Variants of a minibinder against a polymerase beta nucleotidyltransferase domain

The target was a polymerase beta nucleotidyltransferase domain-containing protein from the Patescibacteria group.

Target sequence: MKSTDIIIEQLKKTKPQAIILFGSAARGEMGKDSDFDLLVIQETKKDYFDRVREVRAEIRANVPLDIIVLTPKEARELPKKNSFFAQILKEGKLLYGRI

Starting binder: NGLTPAEEREKERLLREYIAQFKLFQRILRFLLRNPGASRQEIIDTLKLIIIAIEKIIEVLNM

Folding the sequences together gives this model.
């Protein structure tokens, strides 16, 4: 069972709409010590820092993780205004759910 | 009085979380600074997030 499968199962507890892999892992460029970069899309009324804290609390992975949490509305709108998030949607790999 | 063991664990968890968020926002900033198409507003907005992350770290250190 892959480390990503374990992480996805843990993340399901926060009821995400989608989980997208981005960064070097999504580009097939991972080294031994590379981070996993995850964009989690889920409906929430929490402020950004509280969302990430909640999501990370469910993960007990042994690998370094970078996590971004956006609402579905933010996931539609930020790529239009921010080239970093546009890149995530262009090159990201959908691991769970749907955008 | 000092923190209980449970509160110390929560403090450590919060600190790690906010440092990770700070590092991620720095990574976003570096991406934007290298991208000729990035707007000034994108850079400013990212800097504001970095400032907030630093404030969160300071709050945790003061617990």
């Amino acid at each position: 069972m892959k480390s990503t499968d374990i992480i996805i199962e843990q993340l399901k507890k926060t009821k995400p709409q989608a989980i997208i892999l981005f960064g070097s892992a999504a580009r097939g460029e991972m080294g031994k010590d590379s981070d996993f970069d995850l964009l989690v899309i889920q409906e929430t009324k929490k402020d950004y820092f509280d969302r990430v804290r909640e999501v990370r609390a469910e993960i007990r992975a042994n690998v370094p993780l970078d996590i971004i949490v956006l609402t579905p509305k933010e996931a539609r709108e930020l790529p239009k205004k921010n080239s970093f998030f546009a890149q995530i949607l262009k090159e990201g790999k959908l691991l769970y759910g749907r955008i | 009085n000092g923190l209980t063991p449970a509160e110390e664990r929560e403090k450590e968890r919060l600190l790690r979380e906010y440092i990770a968020q700070f590092k991620l926002f720095q990574r976003i900033l570096r991406f934007l600074l290298r991208n000729p198409g990035a707007s000034r507003q994108e850079i400013i907005d990212t800097l504001k997030l970095i400032i907030i992350a630093i404030e969160k770290i300071i709050e945790v250190l003061n617990m």

All structures and binding outcomes described here were predicted by computation, and none was measured.

Trial 1. Phe31Val replaced a ring on the binder's first helix that lay against target Ser83, Phe84 and Gln87. The variant scored below the starting design. It could not be placed reliably on the target, perhaps because valine was too short to cover this patch.

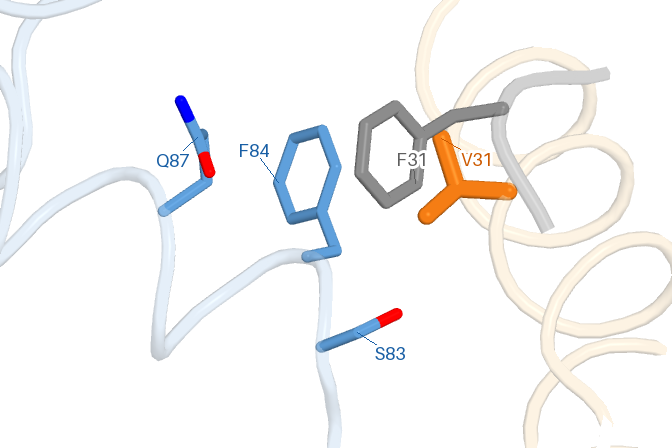
Phe31Val is shown with the old side chain gray, the new one orange, and target Ser83, Phe84 and Gln87 blue. The close-ups each come from a single predicted structure, whose polar contacts are dashed; some don't hold up in repeat predictions, and the text doesn't count them.

Trial 2. Ile28Leu altered a first-helix contact with target Phe84. Binding was predicted to be weaker. Leucine still reached Phe84, so the contacts alone did not explain the loss.

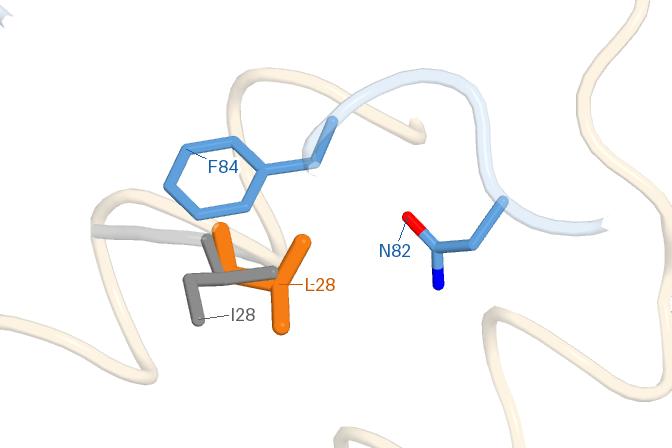
Ile28Leu is shown beside target Asn82 and Phe84.

Trial 3. Leu24His+Leu32Phe changed two first-helix leucines, the former resting on target Asp66 and Ile68, the latter grazing Asn82, Ser83 and Phe84. The pair scored far below the starting design. No dependable complex emerged; histidine's polarity, phenylalanine's bulk or both may have interfered.

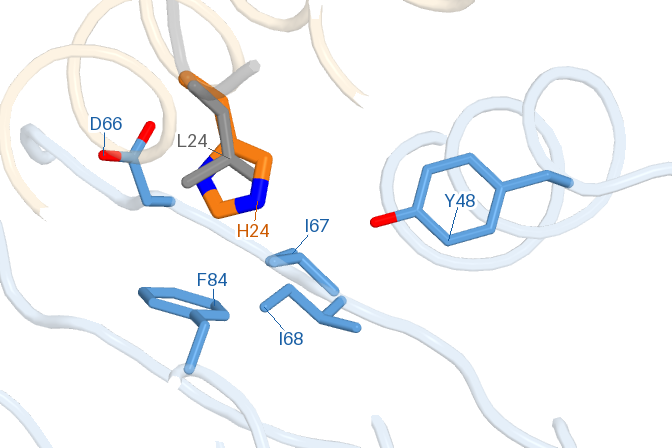
Leu24His is shown with target Tyr48, Asp66 and Ile68.

Trial 4. Leu49Met replaced a second-helix residue that only brushed target Phe49. This variant was predicted to bind more tightly and became the best design so far. Methionine lay against both target Tyr48 and Phe49, its longer, flexible chain probably fitting the aromatic pair better.

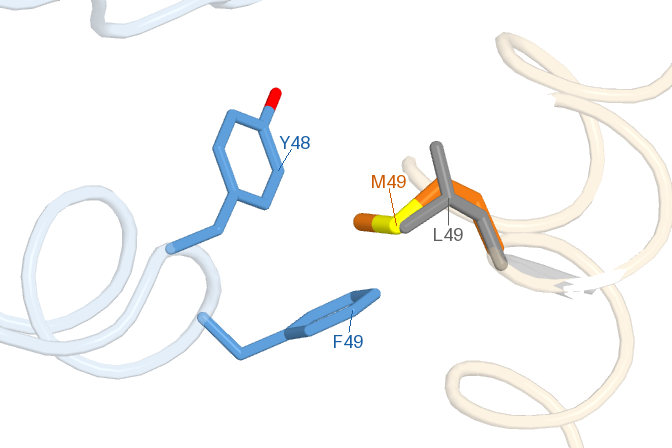
Leu49Met is shown beside target Tyr48 and Phe49.

Trial 5. Glu42Gln neutralized a second-helix residue that touched target Lys81 and Asn82 and hydrogen-bonded to the Ser83 backbone. It scored below the Met49 design. Glutamine kept these contacts and added a bond to the Lys81 backbone, suggesting that negative charge near the lysine mattered more than another hydrogen bond.

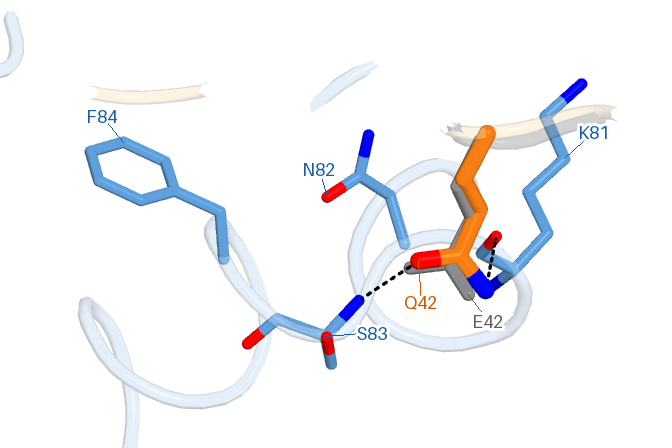
Glu42Gln is shown with target Lys81, Asn82 and Ser83.

Trial 6. Gln21Tyr+Ile28Tyr put rings on the first helix where glutamine had met target Phe49 and Val52, and isoleucine had met Phe84. Predicted binding was far weaker. The binder's placement became uncertain, possibly because the larger side chains crowded the interface.

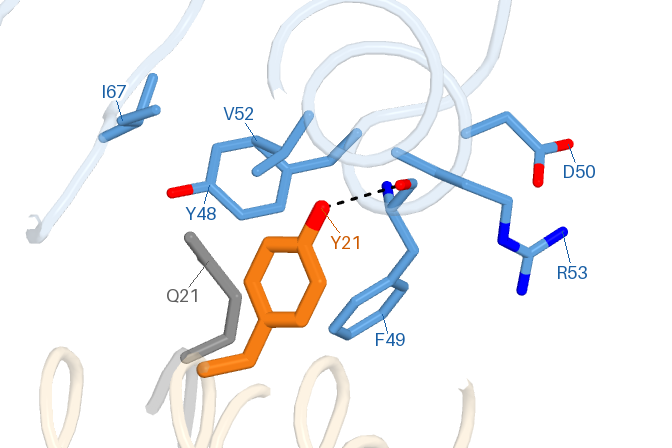
Gln21Tyr is shown with target Phe49, Val52 and Arg53.

Trial 7. Ile28Leu+Ala53Leu changed residues touching target Phe84 and Phe49, respectively. The result fell far below the best design so far. Both leucines kept those partners, but binder Tyr18 moved from target Phe49 to Arg53, and binder Glu10 lost its salt bridge to that arginine. Since Ile28Leu alone had cost less in the starting design, bulk at second-helix position 53 probably added to the penalty.

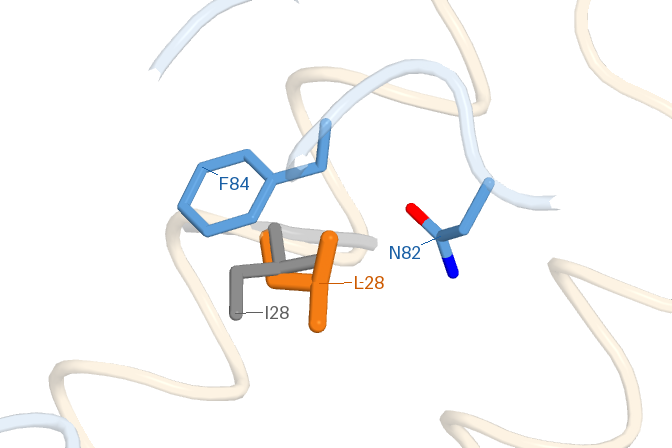
Ile28Leu is shown near target Asn82 and Phe84.

Trial 8. Ile52Val shortened a second-helix side chain resting on target Phe49. Predicted binding was essentially unchanged, and the mutation was not kept. Valine maintained the contact, so the extra methyl group appeared dispensable.

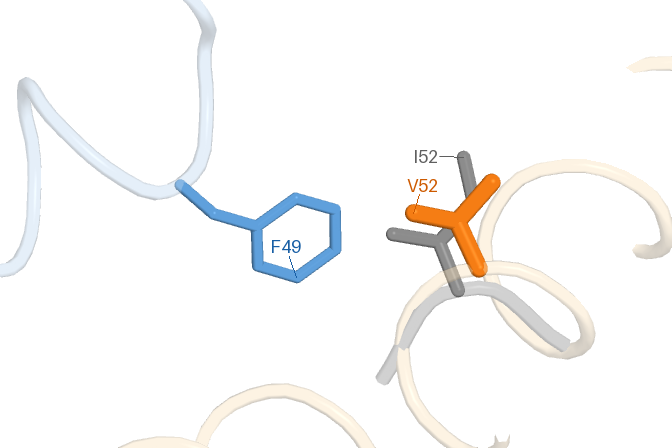
Ile52Val is shown beside target Phe49.

Trial 9. Glu42Tyr+Lys56Val removed two second-helix charges, the glutamate against target Lys81, Asn82 and Ser83 and the lysine against Phe49. The variant was predicted to bind far more weakly. It had no reliable binding position, which could reflect the lost acid, the added ring or valine's shorter reach.

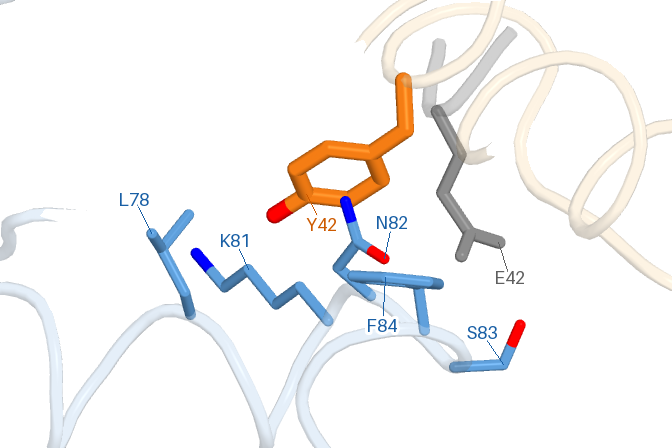
Glu42Tyr is shown with target Leu78, Lys81, Asn82 and Ser83.

Trial 10. Arg27Ala+Ile28Leu replaced a first-helix arginine salt-bridged to target Asp37 and Asp66, along with its neighbor against Phe84. It scored far below the best design so far. No well-defined complex was obtained. Alanine cannot pair with either aspartate, which likely compounded the cost of Ile28Leu.

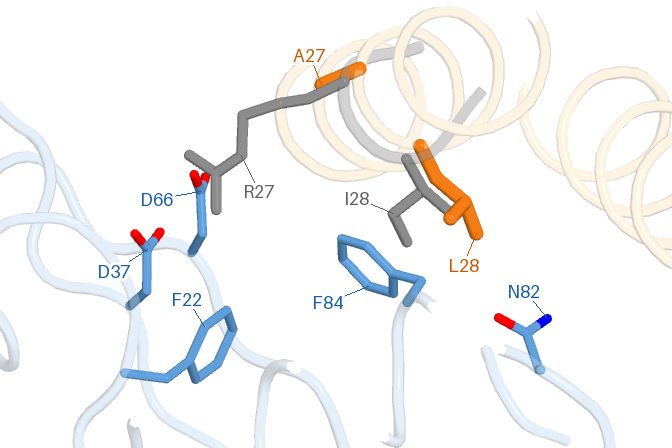
Arg27Ala+Ile28Leu is shown with target Asp37, Asp66 and Phe84.

Trial 11. Leu14Gln made a first-helix contact with target Arg53 polar. The variant scored about level with the best design so far, and Leu14 was retained. Glutamine still touched the arginine, now joined by binder Tyr18, suggesting that this position did not require a hydrophobic residue.

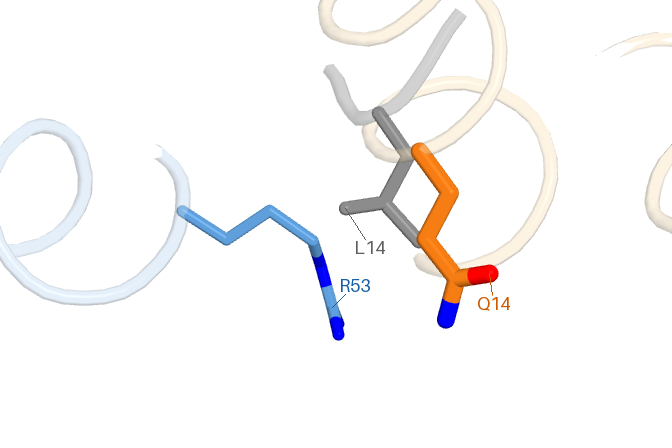
Leu14Gln is shown beside target Arg53.

Trial 12. Glu42Trp exchanged the acid contacting target Lys81, Asn82 and Ser83 for a large aromatic group. Modelled binding weakened sharply. Tryptophan touched target Leu78, Lys81 and Asn82 and bonded to the Lys81 backbone, but the Ser83 bond disappeared and binder Leu24 left target Asp66. Added surface apparently could not replace glutamate's charge and fit.

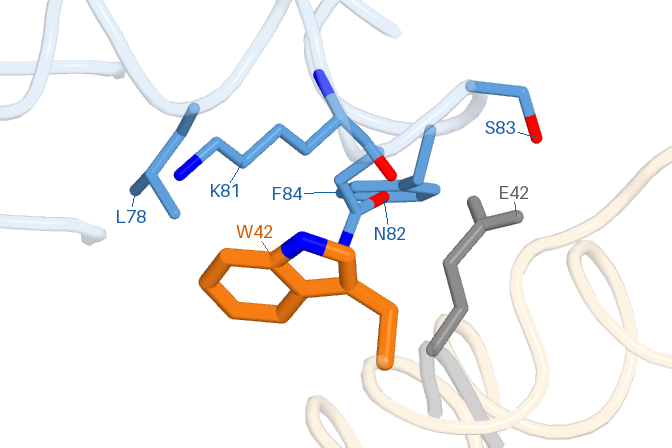
Glu42Trp is shown with target Leu78, Lys81, Asn82 and Ser83.

Trial 13. Glu10Asn+Phe31Ser replaced a first-helix acid paired with target Arg53 and the ring covering Ser83, Phe84 and Gln87. The combination scored below the best design so far. Asparagine made no lasting contact, and serine only skimmed Phe84. Losing the ring was a plausible cause, as in trial 1, although the two effects were not separated.

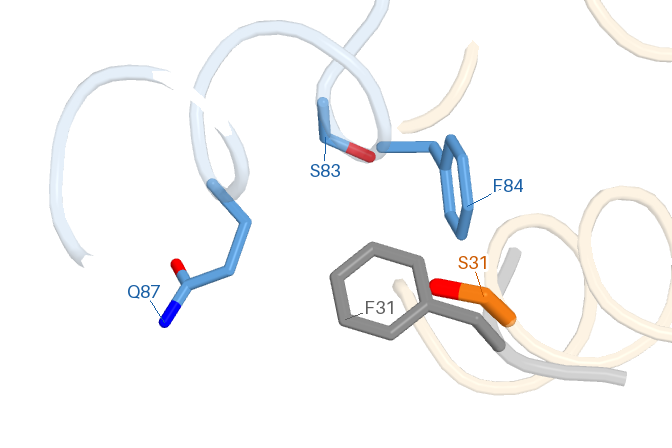
Phe31Ser is shown with target Ser83, Phe84 and Gln87.

Trial 14. Ile28Tyr, this time alone, enlarged the residue facing target Phe84. It was predicted to bind far more weakly. Tyrosine touched target Phe84 and Phe85 and hydrogen-bonded to Asn82, so the contacts offered no clear explanation. Together with Ile28Leu, the result suggested a preference for isoleucine's compact, beta-branched shape.

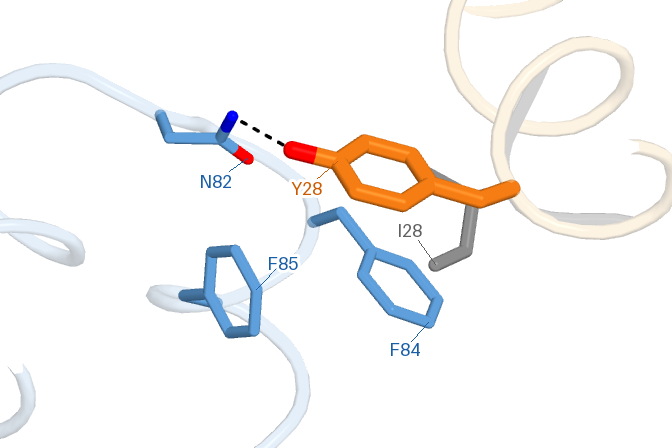
Ile28Tyr is shown with target Asn82, Phe84 and Phe85.

Trial 15. Glu17Asp+Leu24Val shortened two first-helix residues, one salt-bridged to target Arg56 and the other lying on Asp66 and Ile68. The pair scored above the Met49 design and was carried forward. Aspartate kept the bridge and also touched target Arg53, while valine kept leucine's partners. Binder Gln21 gained a hydrogen bond to the target Phe49 backbone, and binder Glu10 lost its salt bridge. Either shorter side chain may have let the helix settle better.

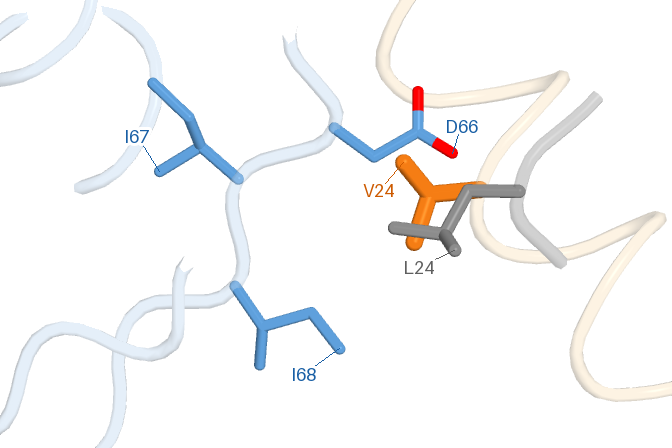
Leu24Val is shown with target Asp66, Ile67 and Ile68.

Trial 16. Gln21Tyr+Ile28Leu replaced the glutamine engaging target Phe49 and Val52 and the isoleucine on Phe84. Predicted binding dropped steeply. The binder shifted, with tyrosine meeting target Phe49, Asp50 and Arg53, and leucine leaving Phe84 to graze Phe49. Binder Lys23 gained a salt bridge to target Asp35, but binder Asp17 lost its bridge to Arg56. The original arrangement probably could not accommodate both mutations.

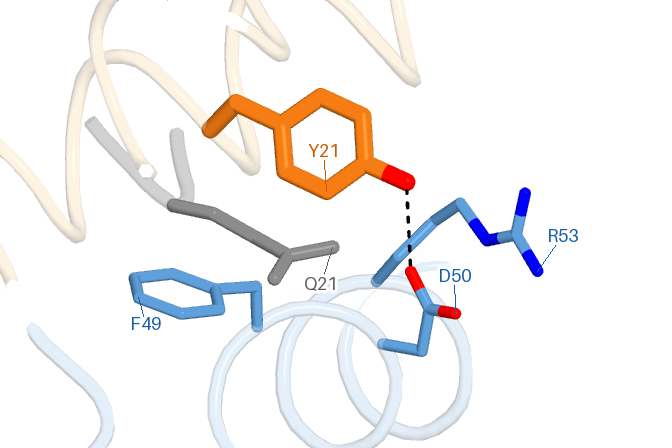
Gln21Tyr is shown with target Phe49, Asp50 and Arg53, the old binder overlaid on the new pose.

Trial 17. Asp17Ser+Tyr18Asp changed the acid contacting target Arg53 and Arg56 and the tyrosine that touched Phe49 and hydrogen-bonded to Arg53. Tighter binding was predicted, making this the best design so far. Serine kept only the Arg53 contact, and the new aspartate formed a salt bridge with that arginine. Binder Gln21 traded its Phe49 backbone bond for bonds to target Tyr48 and the Ile67 backbone. The relocated charge and the rearranged glutamine may both have helped.

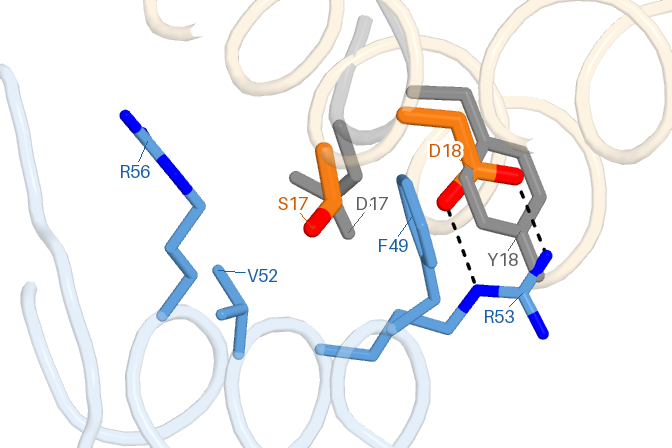
Asp17Ser+Tyr18Asp is shown with target Phe49, Arg53 and Arg56.

Trial 18. Leu14Glu+Gln21Tyr replaced the leucine on target Arg53 and the glutamine held among Tyr48, Phe49, Val52 and Ile67. The variant scored far below the best design so far. Glutamate formed a salt bridge with Arg53, but tyrosine kept only glutamine's packing, without its hydrogen bonds. Binder Phe25 and Asn35 also lost contact with target Phe49 and Ser83, respectively. Tyrosine was the likelier cause, since every variant carrying Gln21Tyr fared much worse, though it was never tested alone.

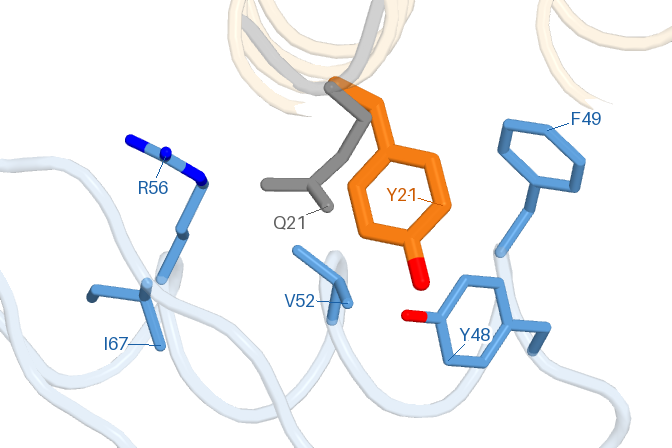
Gln21Tyr is shown with target Tyr48, Phe49, Val52 and Ile67.

The best design overall came from trial 17. It carried Glu17Ser+Tyr18Asp+Leu24Val+Leu49Met relative to the start and was predicted to bind far more tightly, with a confidently modelled interface.

Final binder: NGLTPAEEREKERLLRSDIAQFKVFQRILRFLLRNPGASRQEIIDTLKMIIIAIEKIIEVLNM

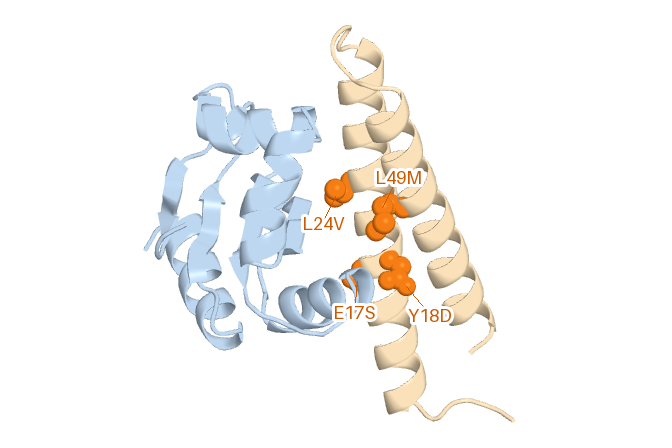
The final complex is shown with the target pale blue, the binder pale orange and side chains differing from the start as orange spheres.

The predictions favored a binder that covered two aromatic patches on the target. Tyr48 and Phe49 were met by binder Phe25 and a flexible Met49, with Ile52, a small Ala53 and Lys56 also against Phe49. Target Phe84 was best served by isoleucine at binder position 28 and an aromatic ring at 31. Around these patches, the preferred design paired binder Arg27 with target Asp37 and Asp66, binder Asp18 with target Arg53, and binder Glu42 with target Lys81 through Ser83. It also had a hydrogen-bonding glutamine at 21 and short side chains at 17 and 24, while positions 14 and 52 tolerated modest changes.

The predictions argued against shrinking binder Phe31, reshaping Ile28 or removing the charge of Glu42, and, from paired mutations only, against losing Arg27 or enlarging Ala53. Variants with large rings at binder positions 21, 28 or 42 were predicted to bind far more weakly, even when those rings made new contacts.